# Reading a Binder Interface Around Target W56

## The site and the starting design

The most distinctive residue of this site is W56, a tryptophan on a strand of the target, a bacterial DUF2914 domain-containing protein. Tryptophan offers a broad aromatic surface for packing, and its ring N–H can also form a hydrogen bond. Around it the target mixes characters: F54 and L76 are hydrophobic, K57, R59 and K92 are positively charged, and E19, E78 and E94 are negatively charged. A binder has to suit both the greasy and the charged parts.

No laboratory data stand behind this handout: the structures and the binding effects are all computational predictions.

Target sequence: MIILTGEQMFTIIGSMAIEIDEPIKVGAVFSRGEVRPVWFSWKGRQVKIKETAFTWKSREGRAVILHFSVTDGQGLYEVCYNKESLGWRITKSEEQ

The binder is a small helical protein of 92 residues. At the outset, the modelling does not settle on a dependable placement for it against the target.

Starting binder sequence: NPVEEKVEEIKKVIGILSAEETLKEAEELYEAVENSEIFDDDELEIIKNHIKVIRMAVEEKDPKKKKIRTIAARFILDSIVKLVEQKIAENQ

Each design below changes the current lead, meaning the best design so far. As you read, try to answer each question before moving on to its answer.

## Helix 4 and the F54–W56 strand

Q: Both I71L and A89G fall on binder helix 4. What does this pair do to the starting design?

A: The pair is predicted to be tolerated, with binding about unchanged, so the starting design remains the current lead. Neither version has a dependable placement on the target, so there are no contacts to compare. The result says little about what either position prefers.

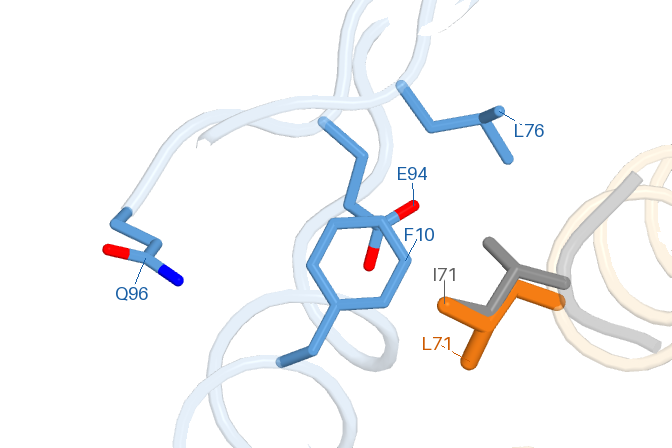
Close-up of I71L near target residues F10, L76, E94 and Q96, with the old side chain in gray, the new one in orange and the target's residues in blue. Each close-up shows one of several predicted models, with close polar atoms joined by dashes; a bond that most other predictions lack is treated as absent in the text.

Q: V53I adds one methylene to a side chain on binder helix 3, and S79T adds a methyl group on helix 4. How does the pair fare?

A: Predicted binding is far stronger, and both mutations are carried forward. The binder now has a trustworthy modelled placement, in which I53 packs on target F54 and W56, while T79 packs on W56 and hydrogen-bonds to it. A likely reason is that the added hydrophobic surface suits these aromatic residues. The two mutations arrive together, so their shares cannot be separated.

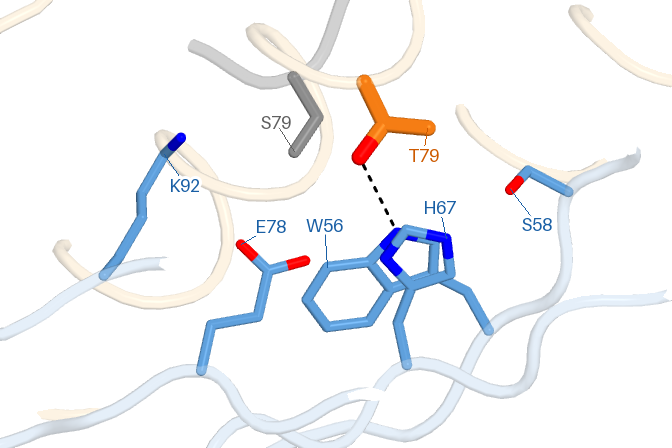
Close-up of S79T with target residues W56, S58, H67, E78 and K92.

Q: E43D shortens an acidic side chain on helix 3, while R69E reverses a charge on helix 4. Where does this leave the design?

A: It is expected to be a stronger binder, by a plain margin, and both mutations join the current lead. The contacts do not explain the gain. Position 43 has no steady target contact before or after. At position 69, arginine packs on target F54 and hydrogen-bonds to the backbone of A53; glutamate keeps the packing but loses the hydrogen bond.

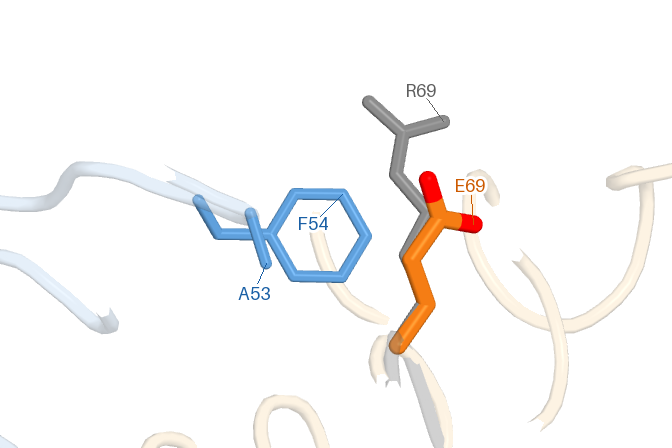
Close-up of R69E with target residues A53 and F54, the old binder laid onto the new pose.

Q: Next come I76P and T79L, both on helix 4. What follows?

A: The pair is predicted to be severely damaging, and the current lead stands. In the lead, I76 packs on target F54 and W56, and T79 packs on W56 and hydrogen-bonds to it. With the pair in place, the model no longer gives a reliable placement. Proline fits poorly inside a helix, and leucine has no hydroxyl for a hydrogen bond, so either change could contribute; this design cannot say which matters more.

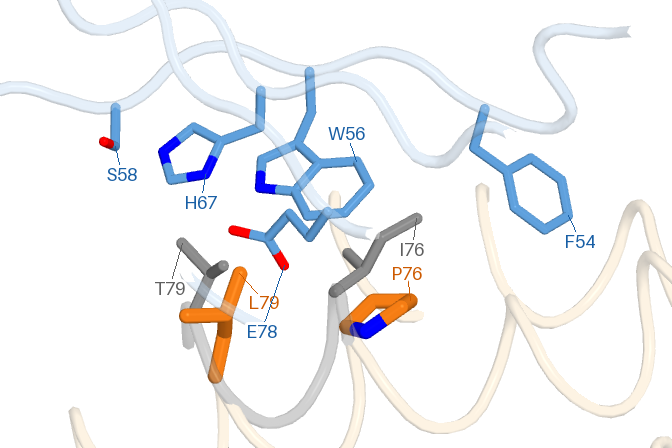
Close-up of T79L and I76P with target residues F54, W56, S58, H67 and E78.

## Helix 3 beside F54 and K57, with a look at helix 2

Q: M56Q swaps a hydrophobic side chain on helix 3 for a polar one of similar length. Does the design notice?

A: Hardly: predicted binding is about the same, and the lead keeps M56. Methionine packs on target F54, and glutamine does too. Their similar length may be why the contact survives the change in polarity.

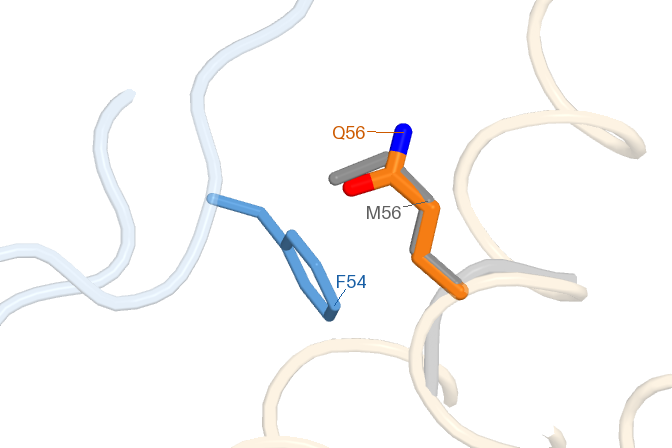
Close-up of M56Q with target residue F54.

Q: H50Y puts a larger aromatic ring on helix 3, and I76M places a more flexible side chain on helix 4. What is the effect?

A: This pair is predicted to diminish binding greatly, so neither mutation is kept. In the lead, H50 hydrogen-bonds to the backbone of target K57, and I76 packs on F54 and W56. The variant has no dependable placement, so its own contacts cannot be read. Tyrosine's extra bulk may be hard to fit at position 50, but the methionine could equally be at fault.

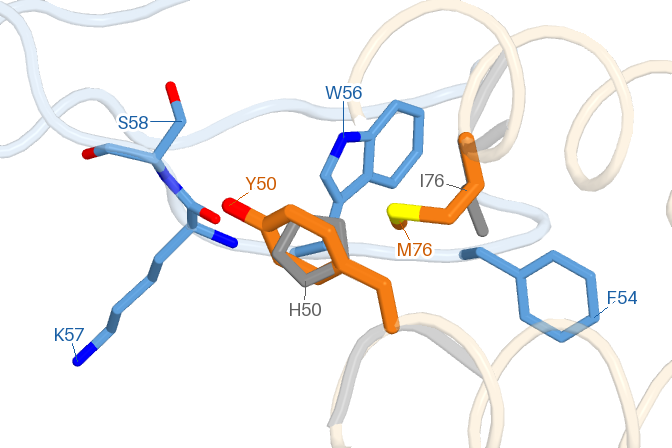
Close-up of H50Y and I76M with target residues F54, W56, K57 and S58, the variant laid onto the earlier design's pose.

Q: Y30L replaces an aromatic side chain on helix 2 with an aliphatic one. How does binding respond?

A: The mutation is predicted to be neutral, and Y30 stays in the lead. Neither tyrosine nor leucine has a steady contact with the target, which fits the lack of effect.

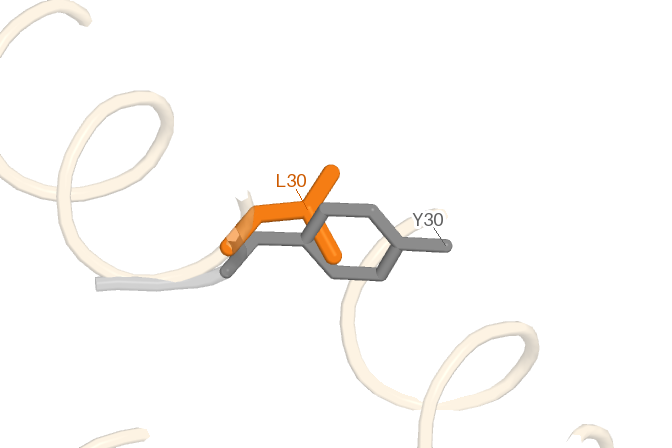
Close-up of Y30L, where no target residue is close enough to be drawn.

Q: At position 50 again, H50N exchanges histidine for a smaller polar side chain. What changes?

A: H50N is predicted to boost binding, a plain gain, and it is carried forward. N50 keeps the hydrogen bond to the backbone of target K57 and also packs on W56. Elsewhere, the binder's I46 now packs on R59, I68 on L76, and T79 on H67. Asparagine probably suits the spot because it is compact yet still able to hydrogen-bond.

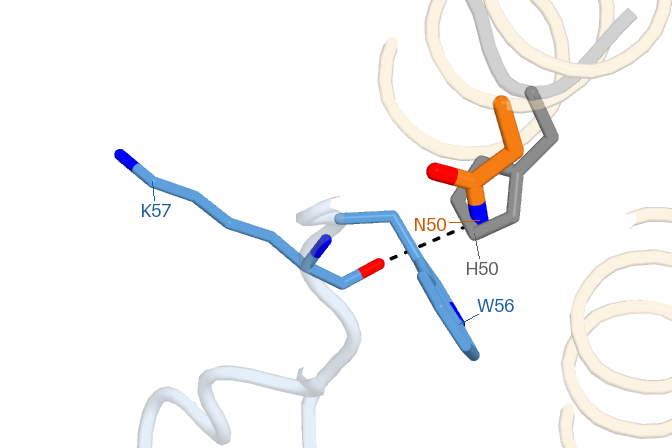
Close-up of H50N with target residues W56 and K57.

## Binder position 75, between W56 and K92

Q: F75L trades an aromatic ring on helix 4 for a smaller aliphatic side chain. Is hydrophobicity alone enough here?

A: Apparently not: the design is expected to be a far weaker binder, and F75 stays. Phenylalanine packs on target A17, W56, L76, E78 and K92, whereas leucine keeps only W56 and K92. The binder's I68 and I71 also lose their packing on L76 and E94, and D78 no longer packs on K92. Leucine's smaller, non-aromatic side chain probably cannot cover the same area.

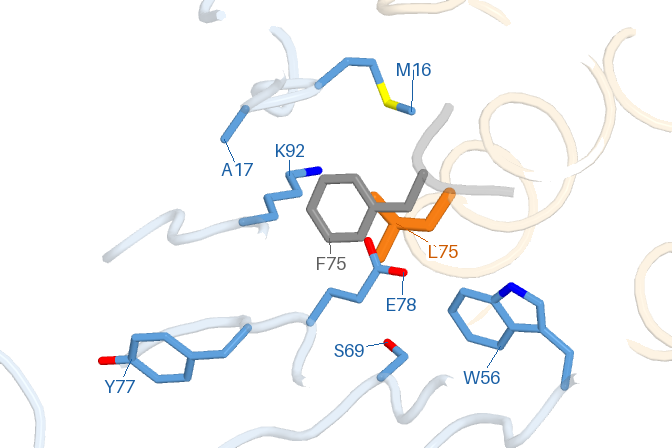
Close-up of F75L with target residues M16, A17, W56, S69, Y77, E78 and K92.

Q: D43R reverses a charge on helix 3, and D78N removes one on helix 4. How does the design cope?

A: Badly, by the prediction: binding is far weaker, and both aspartates remain in the lead. There, D43 forms a salt bridge with target R59, and D78 forms one with K92 while also sitting near the like-charged E19. The variant loses its reliable placement. Arginine facing R59 would be expected to repel it, and asparagine cannot form a salt bridge with K92, but the two effects are not separated.

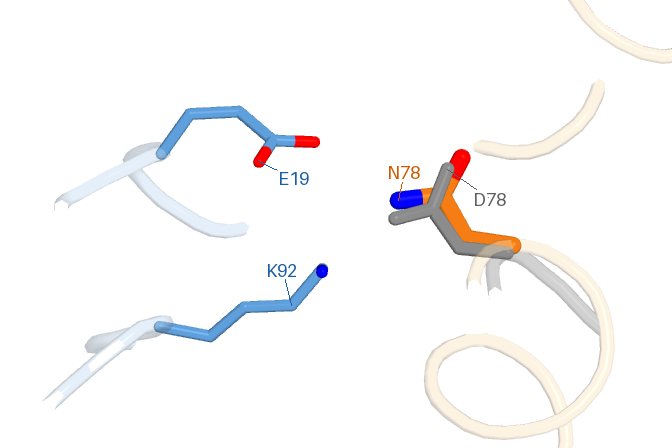
Close-up of D78N with target residues E19 and K92, the variant laid onto the earlier design's pose.

Q: F75E puts a negative charge at position 75, in reach of both K92 and E78. Which way does that tip the balance?

A: Strongly downward: the mutation is predicted to be very damaging, and the lead is unchanged. E75 still packs on target W56 and K92 and gains a hydrogen bond to S69, but it loses the packing on A17 and L76 and brings its charge close to that of E78. The new hydrogen bond seems not to repay the lost hydrophobic contact.

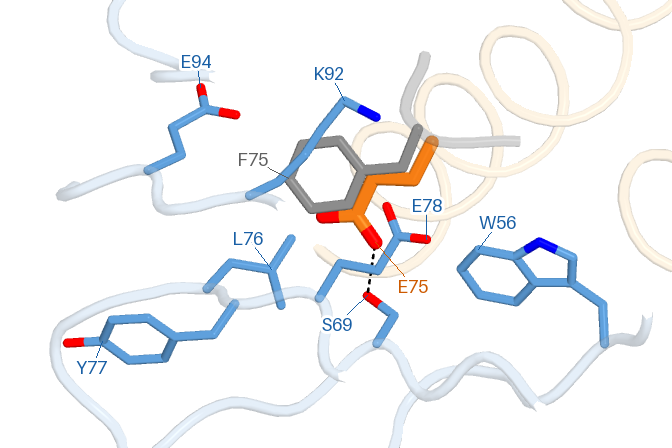
Close-up of F75E with target residues W56, S69, L76, Y77, E78, K92 and E94.

Q: F75Q tries a polar side chain without a charge, alongside I76L on the same helix. Does this combination do any better?

A: No; predicted binding is again far weaker than the lead's, and neither mutation is kept. Q75 packs on target W56 and hydrogen-bonds to S69, but it gives up A17, L76, E78 and K92. L76 of the binder keeps W56 but loses F54, and the binder's I68 no longer packs on the target's L76. Less hydrophobic contact is the probable cause, though the pair shares the blame.

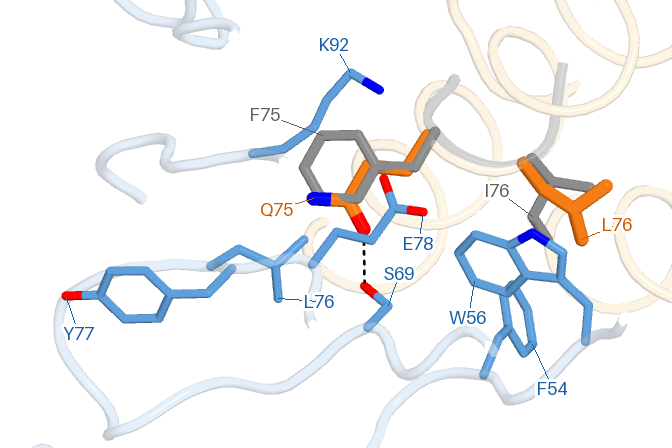
Close-up of F75Q and I76L with target residues F54, W56, S69, L76, Y77, E78 and K92.

## The surroundings of F54, R59 and L76

Q: M56Q returns, now in a lead that carries H50N. Does the new background alter the answer?

A: It does not: the mutation is still predicted to be tolerated, with no real change, and M56 stays. Both side chains pack on target F54, as before, so this contact does not appear to depend on a purely hydrophobic side chain.

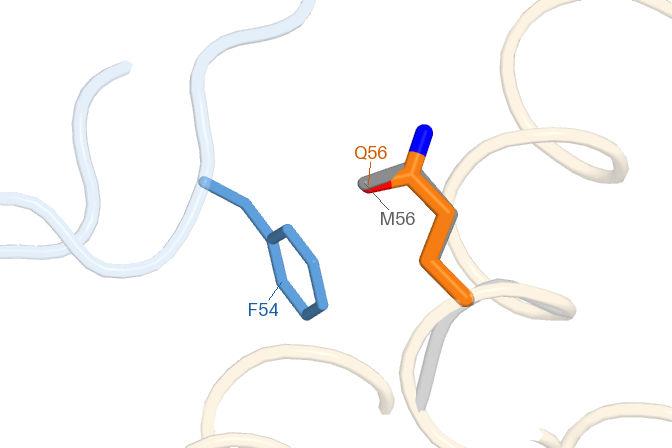
Close-up of M56Q with target residue F54.

Q: E69L swaps a charged side chain on helix 4 for a hydrophobic one. Does the extra greasiness pay?

A: Predicted binding stays level, so E69 is retained. Glutamate packs on target F54; leucine packs on both F54 and A53. Meanwhile, the binder's I68 loses its packing on L76, and this loss may offset the small local gain.

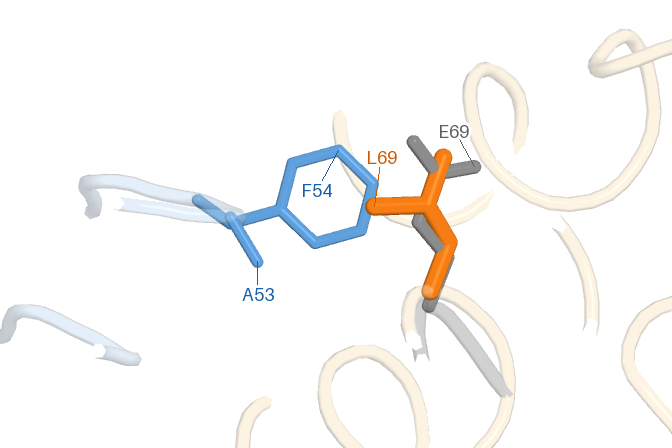
Close-up of E69L with target residues A53 and F54.

Q: A57I enlarges a small side chain on helix 3, and I71E brings a negative charge to helix 4. What becomes of the design?

A: The pair is predicted to diminish binding sharply, and the lead holds. In it, A57 packs on target F54, while I71 packs on L76 and E94. The variant has no placement that can be trusted. A glutamate near E94 would face a like charge, and isoleucine may be too bulky at position 57; the contributions remain tangled.

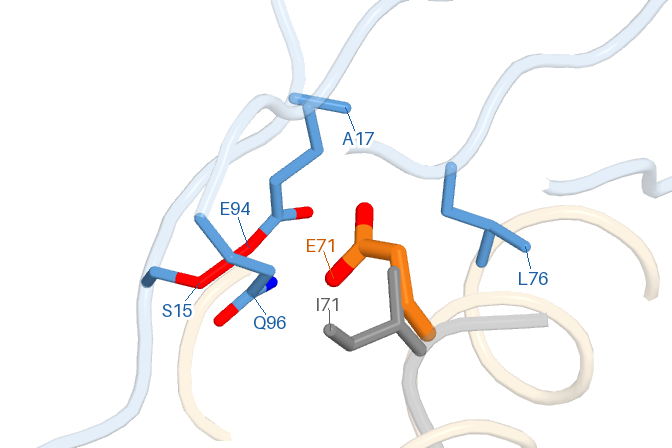
Close-up of I71E with target residues S15, A17, L76, E94 and Q96, the variant laid onto the earlier design's pose.

Q: D43N keeps nearly the same shape on helix 3 but removes the charge. How much does that charge matter?

A: Little, it seems, as the design is predicted to bind about as well as the lead, which keeps D43. The salt bridge with target R59 gives way to a slight contact with the same residue. The binder's L83 starts to pack on S58, while I68 lets go of L76. The salt bridge may therefore add only modestly.

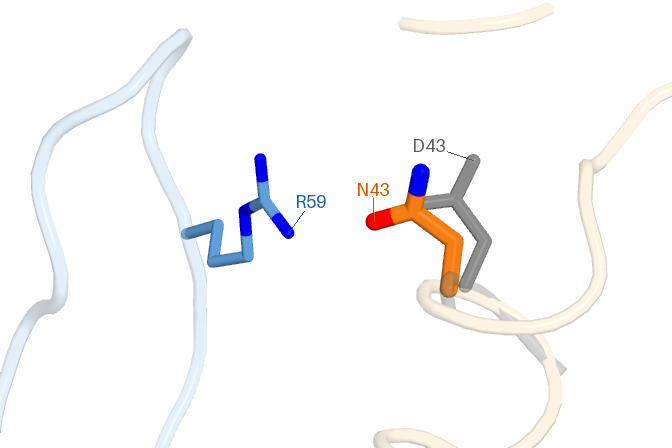
Close-up of D43N with target residue R59.

Q: I53N places a polar side chain on helix 3, and I68L reshapes a hydrophobic one on helix 4. What is the outcome?

A: The design is expected to be a weaker binder, by a plain margin, so both isoleucines stay. I53 packs on target F54 and W56; N53 instead hydrogen-bonds to the backbone of T55. L68 keeps L76 and adds A53 and T71, yet N50 loses its packing on W56. Lost hydrophobic contact at position 53 is a plausible cause, but the pairing leaves some doubt.

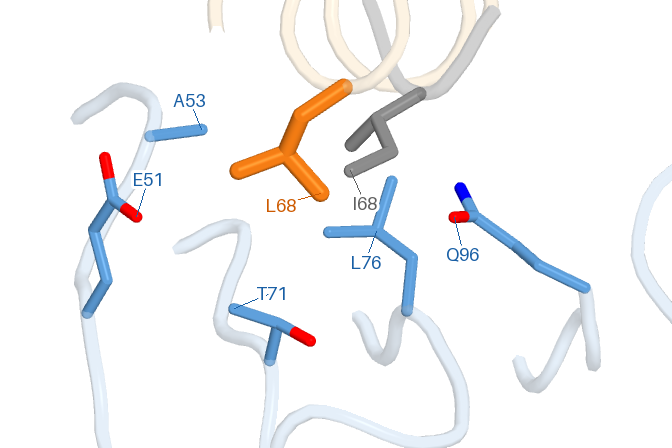
Close-up of I68L with target residues E51, A53, T71, L76 and Q96.

## The assembled interface

The best design overall is the lead after H50N, which carries E43D/H50N/V53I/R69E/S79T. It is predicted to bind far more strongly than the starting design, and its modelled placement is dependable.

Final binder sequence: NPVEEKVEEIKKVIGILSAEETLKEAEELYEAVENSEIFDDDDLEIIKNNIKIIRMAVEEKDPKKKKIETIAARFILDTIVKLVEQKIAENQ

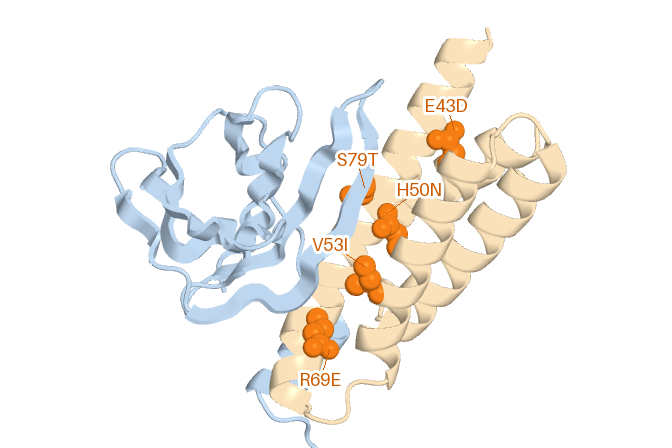
The whole final complex, with the target in pale blue, the binder in pale orange and the side chains that differ from the start as orange spheres.

## What this target wants from a binder

The predictions favor a hydrophobic core on binder helices 3 and 4, laid against target F54, W56 and L76. Position 75 gives the clearest lesson: it wants phenylalanine. Leucine and glutamate each fail there alone, and glutamine fails alongside I76L. Isoleucine is the best choice seen at 53 and 76, although the alternatives were tested only in pairs. Position 71 appears to want a hydrophobic side chain and position 57 a small one, with the same caution.

Polar groups help where they add to this packing. Asparagine at 50 is favored for reaching the K57 backbone while touching W56, and threonine at 79 both packs on W56 and hydrogen-bonds to it. Around the edge, charges should complement the target: D78 pairs with K92, K82 pairs with E19, and R74 hydrogen-bonds to the backbone of S15. At 43, aspartate and asparagine serve about equally, while arginine, tested only with D78N, looks risky opposite R59.

Some positions are forgiving. Methionine or glutamine suits 56, glutamate or leucine suits 69, and position 30 lies away from the contacts. What to avoid is a polar or undersized replacement for F75, proline within helix 4, and a charge placed beside its like.